Designing a nanobody against a bacterial SCP2 domain

How can one binder suit a surface where oily side chains lie beside charged groups and exposed backbone? Covering the first is favorable, but burying the others without partners costs energy. A bacterial SCP2 domain-containing protein poses this problem for a nanobody.

Target sequence: MRLSILLFFIYQVLWIASRVNTRFKAFIRKAKVRLMIKTADGRHARLFVFDQGRVSTATGPDHDFDAALVWQDPGTAVSVMLKRSQEAVFYAAAEGKLKVEGMSVYALWFDEAVKQAM

Starting nanobody: DVQLVESGGGLVQPGGSLRLSCAASGRDFSKYVFGWFRQAPGKAREFVVAITNKGDILDAVSLEGRFTISRDNAKNTVYLQINSLRPEDTAVYYCASERPRRRGRYYSGLFLEYWGQGTLVTVSS

Co-folded model of the target and the binder:
Amino acid sequence: MRLSILLFFIYQVLWIASRVNTRFKAFIRKAKVRLMIKTADGRHARLFVFDQGRVSTATGPDHDFDAALVWQDPGTAVSVMLKRSQEAVFYAAAEGKLKVEGMSVYALWFDEAVKQAM
Amino acid sequence: DVQLVESGGGLVQPGGSLRLSCAASGRDFSKYVFGWFRQAPGKAREFVVAITNKGDILDAVSLEGRFTISRDNAKNTVYLQINSLRPEDTAVYYCASERPRRRGRYYSGLFLEYWGQGTLVTVSS
Repeated sequence: MRLSILLFFIYQVLWIASRVNTRFKAFIRKAKVRLMIKTADGRHARLFVFDQGRVSTATGPDHDFDAALVWQDPGTAVSVMLKRSQEAVFYAAAEGKLKVEGMSVYALWFDEAVKQAM
Repeated sequence: DVQLVESGGGLVQPGGSLRLSCAASGRDFSKYVFGWFRQAPGKAREFVVAITNKGDILDAVSLEGRFTISRDNAKNTVYLQINSLRPEDTAVYYCASERPRRRGRYYSGLFLEYWGQGTLVTVSS
């Protein structure tokens, strides 16, 4: 599975949840979060935008964000994210396979949002 | 650098309320993001809630609105109000902080930069 496909799928899940999942709607109602997921070489990047109940997305690395999850490479990103485990993400970060730009609290919040939407 | 000291923990009954405080020492309190985390015995540390330097609040889903964070920039203090306490809220509560950093800087890990020693909250009859 390619990283760009996985990121678009995650967006679709978040967007659908924002339209139909009552608990998720409440969770994102007041959130103002811009979370970038990208690879270190800049070849893969997707922005996830939560704006007070609205979920949107954009591709490319040249967007403002509150935090960015920067994966060493797309294979690592896919492998870790498919485990659906906060522990796996923490271990990847501890090993230097994942780095965070900006403020890490936004990344922690985004992880909770994905969990809630799925 | 900033140092964080939590206080206000203790023994409370189910259904009760408790207010935790996090006193921050250092300059530029208003520029820092603050978060509360907790760790129950035998469990991993989990994110509870954060307040950004802009005043935005980021809640964890599992809290059901029972946890309210606030900050008082004049007193260099962050608060966590915990209502409708349940036995599963028993944990050591940690205050943590980070300052927004310039773009292009990377961090290893997902945790905030500065941490307090923790304050114990026990919920039992």

All structures and binding effects here are computed, and confirming them would take experiments. Numbering runs sequentially along each chain, without an antibody scheme. Each variant makes swaps in the parent sequence, the best nanobody so far.

Variant 1. What do R103Q and Y106S do in the binder's CDR3 loop? Arg103 forms a salt bridge with target Asp64 and touches Phe65. Tyr106 lies against target Val70, Lys99 and Glu101, hydrogen bonding to the last.

Result: The modelled interface improves, and both swaps are kept. Gln103 retains target Phe65, Ser106 retains Lys99 and Glu101, and binder Thr52 gains target Met103. With two polar interactions lost, the contacts do not readily explain the gain.

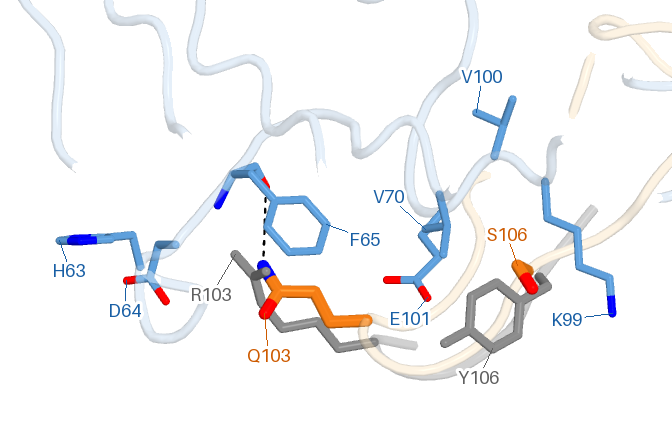
R103Q and Y106S, with old side chains gray, new ones orange, and target residues including Asp64, Phe65, Lys99 and Glu101 blue. These views use one predicted model apiece and draw its polar contacts as dashes; the text goes by what most predictions agree on, which may be fewer bonds.

Variant 2. How does L58V fare in CDR2, where Leu58 rests on target Val105, Tyr106 and Trp109?

Result: The modelled interface deteriorates. Val58 misses target Val105, and binder Phe47 loses Trp109. The shorter side chain may fill this hydrophobic patch less well in this parent sequence.

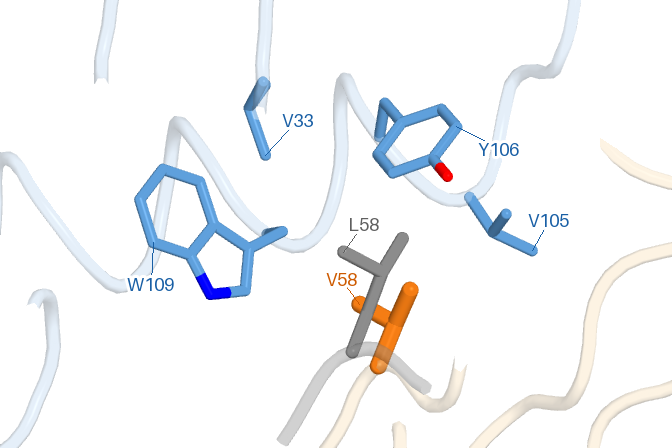
L58V beside target Val105, Tyr106 and Trp109.

Variant 3. What if L58V, on that same patch, comes with R105E? Binder Arg105 in CDR3 only grazes target Val100 and Glu101.

Result: Again the modelled interface deteriorates. Val58 reaches all three of leucine's partners, and Glu105 makes a backbone hydrogen bond with target Gly102, so the contacts leave the decline unexplained.

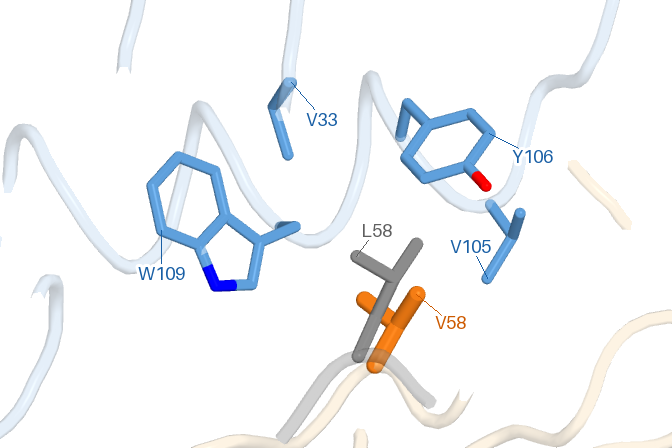
L58V with target Val33, Val105, Tyr106 and Trp109.

Variant 4. What about L58V with the CDR3 swaps P100A and L110Y? Leu58 occupies its hydrophobic patch, Pro100 touches target Met103, and Leu110 has no consistent partner.

Result: The modelled interface improves, and all three swaps enter the parent sequence. Val58 holds the patch, Ala100 scarcely reaches Met103, and Tyr110 settles against target Leu69, Val89, Leu98 and Val100. The ring plausibly helps by covering nonpolar surface, though its contribution is not isolated.

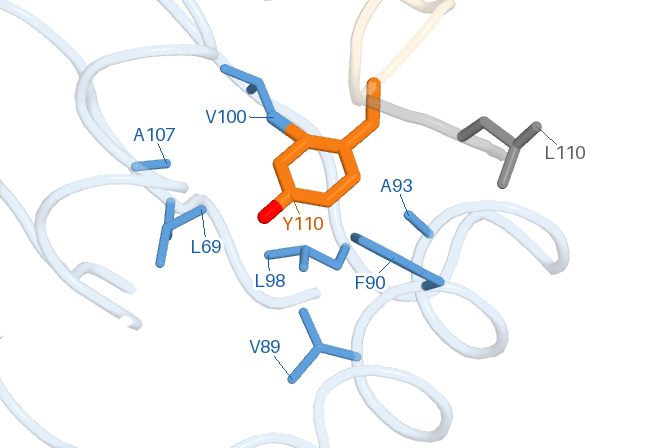
L110Y near target Leu69, Val89, Leu98 and Val100, with the old binder overlaid on the new pose.

Variant 5. Does D56E matter, given that Asp56 in CDR2 only brushes target Tyr106?

Result: The modelled interface deteriorates sharply. Glu56 gains nothing, while binder Thr52 loses target Met103 and Tyr106. The longer acid may disturb how CDR2 sits.

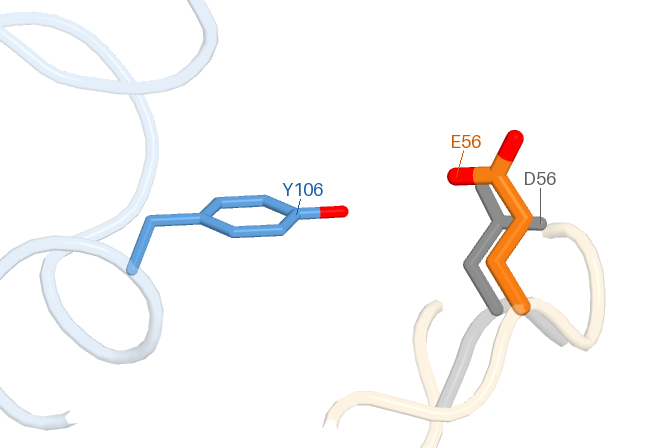
D56E beside target Tyr106.

Variant 6. What follows from N53F, at a CDR2 asparagine just within reach of target Met103?

Result: There is a large deterioration in the modelled interface. Phe53 still hardly meets Met103. The binder's framework gains contacts with target Glu87, Glu112 and Gln116, but binder Phe47, Ala50 and Thr52 lose Trp109, Val105 and Met103 respectively. The ring seems to unsettle existing packing without adding its own.

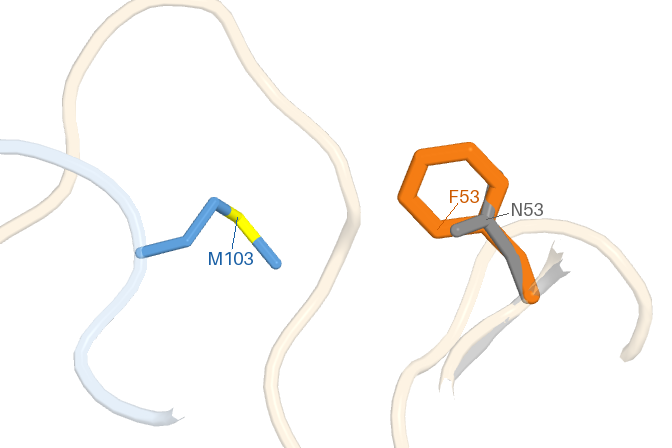
N53F near target Met103, with the old binder overlaid on the new pose.

Variant 7. How does CDR3 respond to R101Y, Q103N and S106D? Arg101 touches target Gly102, and Ser106 touches Glu101. Gln103 now lies against target Asp64 and Phe65, bonding to the latter's backbone.

Result: The modelled interface deteriorates greatly. None of the new residues makes firm contact. Asparagine may be too short, and aspartate may be repelled by target Glu101, but these effects cannot be separated.

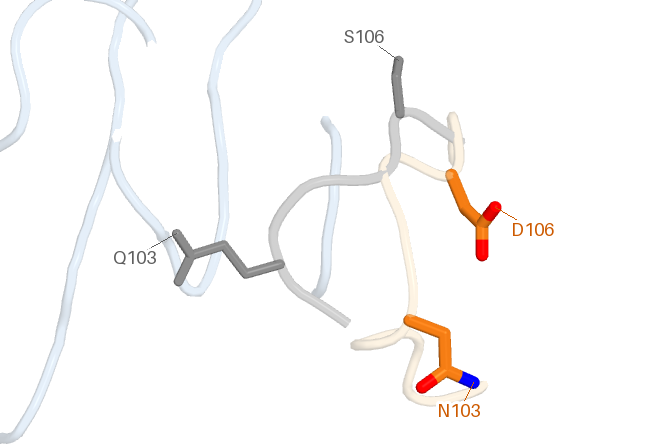
Q103N and S106D, with the old binder overlaid on the new pose.

Variant 8. What happens with S106Y and Y110G? Ser106 touches target Glu101, while Tyr110 covers target Leu69, Val89, Leu98 and Val100.

Result: With this pair, the modelled interface deteriorates. Tyr106 meets target Lys99 and Glu101, but Gly110 merely skims Ala93. Losing the ring's hydrophobic cover probably outweighs the contacts gained, although either swap could contribute.

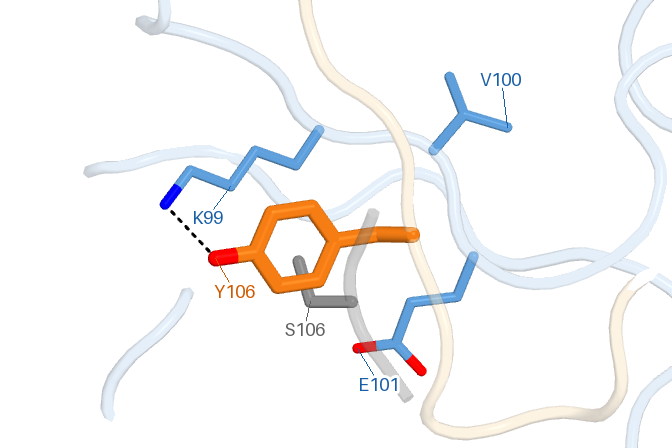
S106Y beside target Lys99, Val100 and Glu101.

Variant 9. What does R105E do alone? Binder Arg105 makes only glancing contact with target Val100, Glu101 and Gly102.

Result: The modelled interface improves, and the swap is kept. Glu105 bonds backbone to backbone with target Gly102. Binder Arg101 gains hydrogen bonds to target Gly102 and Ser104, and binder Phe111 reaches Gln86. Since no salt bridge to the target appears, glutamate may act by shaping this arginine-rich loop.

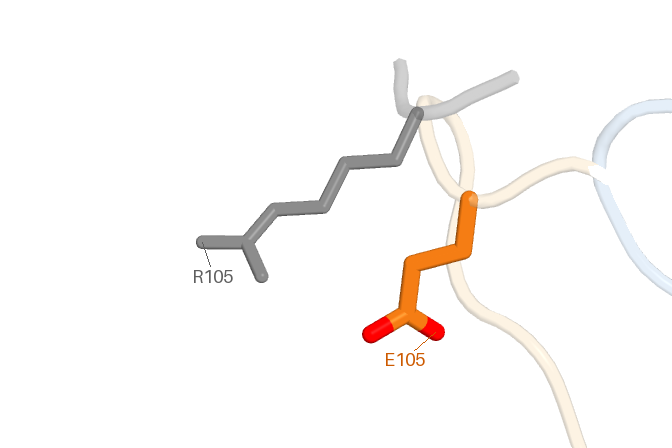
Close-up of R105E in the binder.

Variant 10. How does L112F fare, where Leu112 in CDR3 rests on target Val105?

Result: The modelled interface deteriorates markedly. Phe112 adds target Leu108, but binder Val33, Phe47 and Ala50 lose Met103, Trp109 and Val105 respectively. The larger ring may wedge the neighboring surfaces apart.

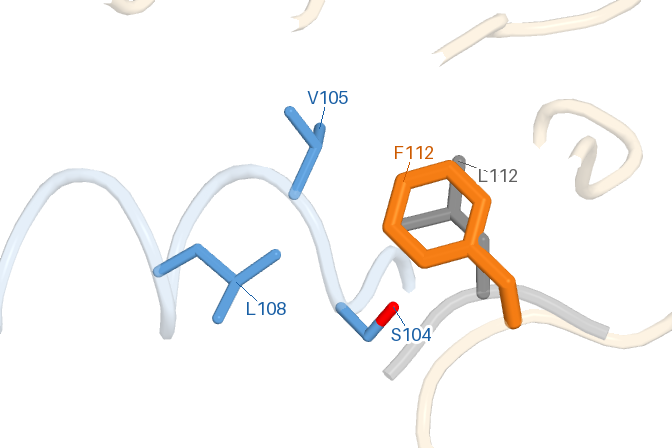
L112F beside target Ser104, Val105 and Leu108.

Variant 11. What if D56N accompanies L112F? Asp56 brushes target Tyr106, and Leu112 sits on target Val105.

Result: Here too the modelled interface deteriorates greatly. Asn56 has no stable partner, Phe112 again adds Leu108, and the same three contacts disappear, suggesting the same crowding.

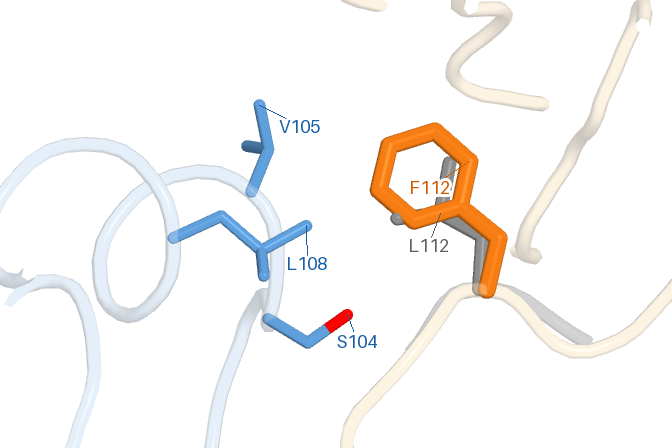
L112F with target Ser104, Val105 and Leu108.

Variant 12. What comes of E98W, Y107W and Y110L in CDR3? Glu98 hydrogen bonds to target Ser104 and to the backbone of Ser104 and Val105. Tyr107 pairs backbones with target Val100, and Tyr110 now touches Val89, Phe90 and Leu108.

Result: The modelled interface deteriorates severely, and the binder cannot be placed reliably. Tryptophan cannot accept glutamate's hydrogen bonds, which is one possible cause among the three swaps.

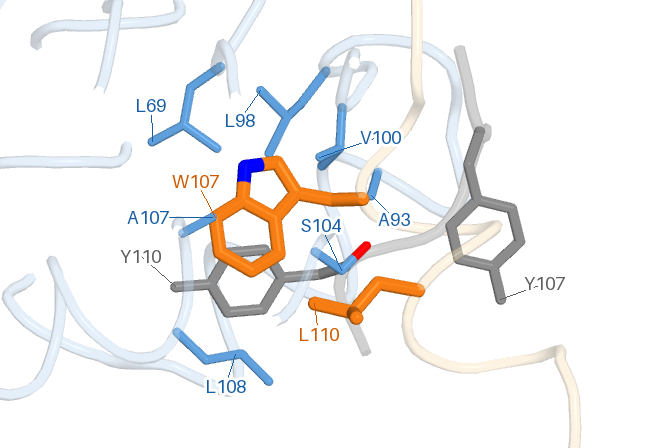
Y110L and Y107W overlaid on the earlier pose, near target Leu69, Leu98, Val100 and Leu108.

Variant 13. What about D59G in CDR2, with R101Y and S108N in CDR3? The Asp59 backbone bonds to target Trp109, Arg101 bonds to target Gly102 and Ser104, and Ser108 skims Ala93, Ala94 and Lys99.

Result: A steep deterioration of the modelled interface follows. Asn108 gains a hydrogen bond to target Lys99, but those from binder positions 59 and 101 vanish, probably a poor trade.

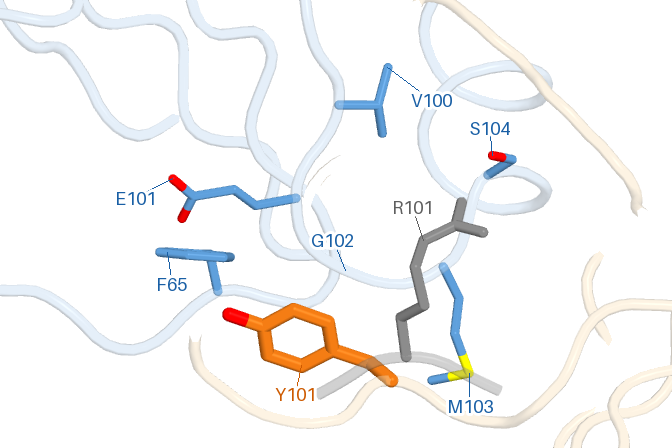
R101Y near target Phe65, Gly102, Met103 and Ser104.

Variant 14. How do E98T, E105K and F111W act together? Glu98 bonds to target Ser104 and Val105, Glu105 pairs with the Gly102 backbone, and Phe111 touches target Gln86, Phe90 and Leu108.

Result: The modelled interface deteriorates drastically, leaving no trustworthy arrangement to inspect. Both variants that replace binder Glu98 end this way, which suggests an anchoring role without proving it.

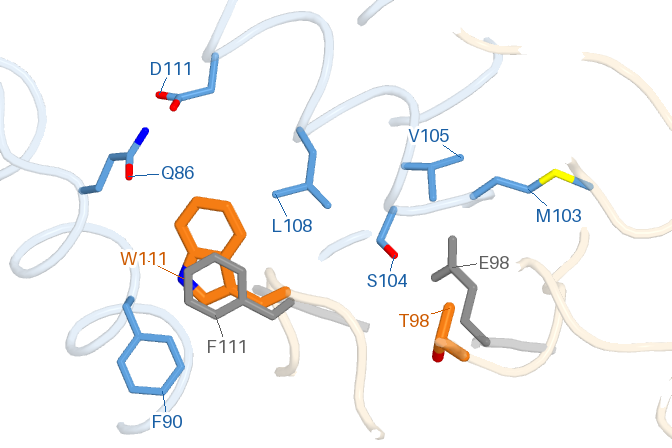
F111W and E98T with target Gln86, Phe90, Ser104, Val105 and Leu108.

Variant 15. What do D56W and G109D change? Asp56 brushes target Tyr106, and Gly109 in CDR3 scarcely reaches target Ala93 and Val100.

Result: The modelled interface deteriorates. Trp56 meets target Val33, Tyr106 and Trp109, and Asp109 forms a salt bridge with Lys99. However, the binder shifts, and its Val33, Phe47 and Ala50 lose hydrophobic contacts, apparently costing more than is gained.

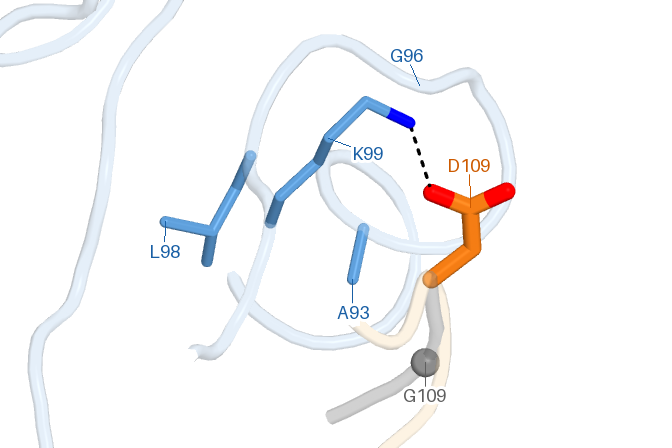
G109D near target Ala93, Gly96, Leu98 and Lys99.

Variant 16. What follows from D59S, Y107F and L112E? Asp59 and Tyr107 bond through their backbones to target Trp109 and Val100 respectively, and Leu112 rests on target Val105.

Result: The modelled interface deteriorates sharply. Phe107 keeps its backbone bond, but Ser59 loses Trp109 and Glu112 finds no lasting partner. A charge probably suits the nonpolar Val105 poorly, though the other swaps may share responsibility.

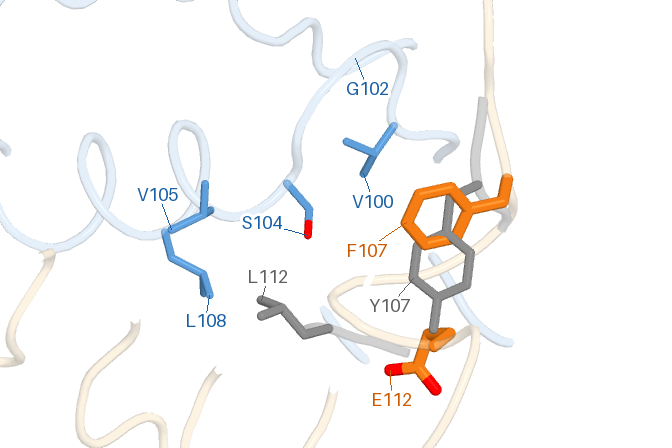
Y107F and L112E near target Val100, Ser104, Val105 and Leu108.

Variant 17. Does E105G matter, when Glu105 bonds to target Gly102 through its backbone?

Result: The modelled interface deteriorates greatly. That bond disappears, Gly105 only grazes target Glu101, and binder Thr52 and Val58 lose contacts. Glycine may leave the loop too flexible, so even a backbone bond can depend on the side chain.

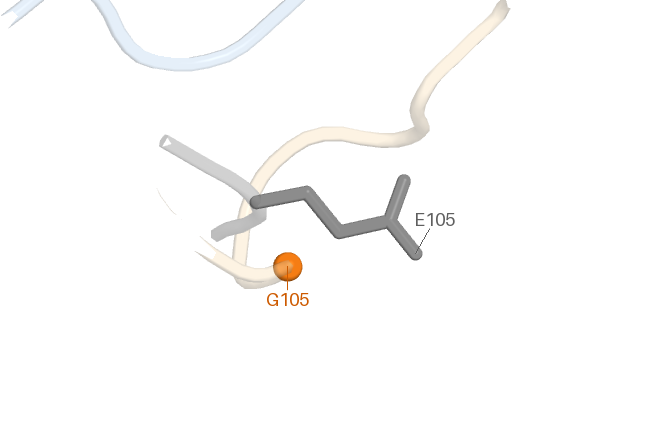
Close-up of E105G in the binder.

The best design is variant 9, carrying L58V, P100A, R103Q, R105E, Y106S and L110Y. Its modelled interface is confidently predicted and greatly improved over the start.

Final nanobody: DVQLVESGGGLVQPGGSLRLSCAASGRDFSKYVFGWFRQAPGKAREFVVAITNKGDIVDAVSLEGRFTISRDNAKNTVYLQINSLRPEDTAVYYCASERARRQGESYSGYFLEYWGQGTLVTVSS

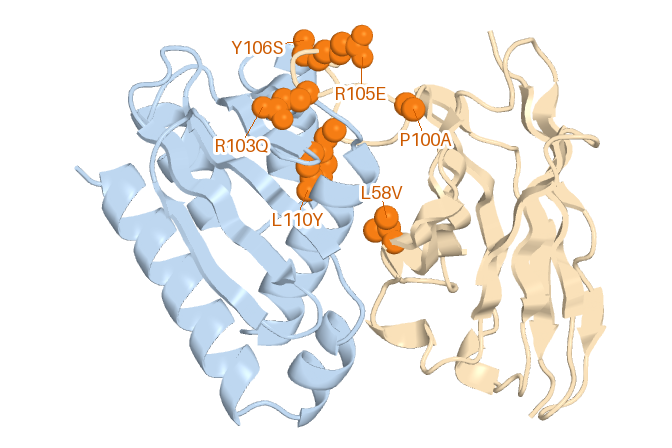
The final complex, with the target pale blue, the binder pale orange and the changed side chains as orange spheres.

The predictions favor a binder that covers two hydrophobic areas of this target and hydrogen bonds to the stretch from Val100 to Val105. Binder Val33, Phe37, Phe47, Ala50, Thr52, Val58 and Leu112 fit against target Met103, Val105, Tyr106, Leu108 and Trp109. Aromatic rings at binder positions 110 and 111 cover target Val89 and Phe90.

For the polar contacts, they favor glutamate at binder position 98 and arginine at 101, both facing target Ser104, and glutamine at 103, reaching the backbone of His63 and Phe65. Binder Glu105 and Tyr107 pair backbones with target Gly102 and Val100. Of the retained swaps, only R105E shows a benefit alone, and L58V is unfavorable when tried singly.

The predictions argue against phenylalanine at binder positions 53 and 112, glutamate at 56 and glycine at 105, and, less directly, against removing Glu98 or the ring at 110. Added bulk or a new salt bridge is not expected to strengthen binding if it loosens the packing on target Met103, Val105 and Trp109.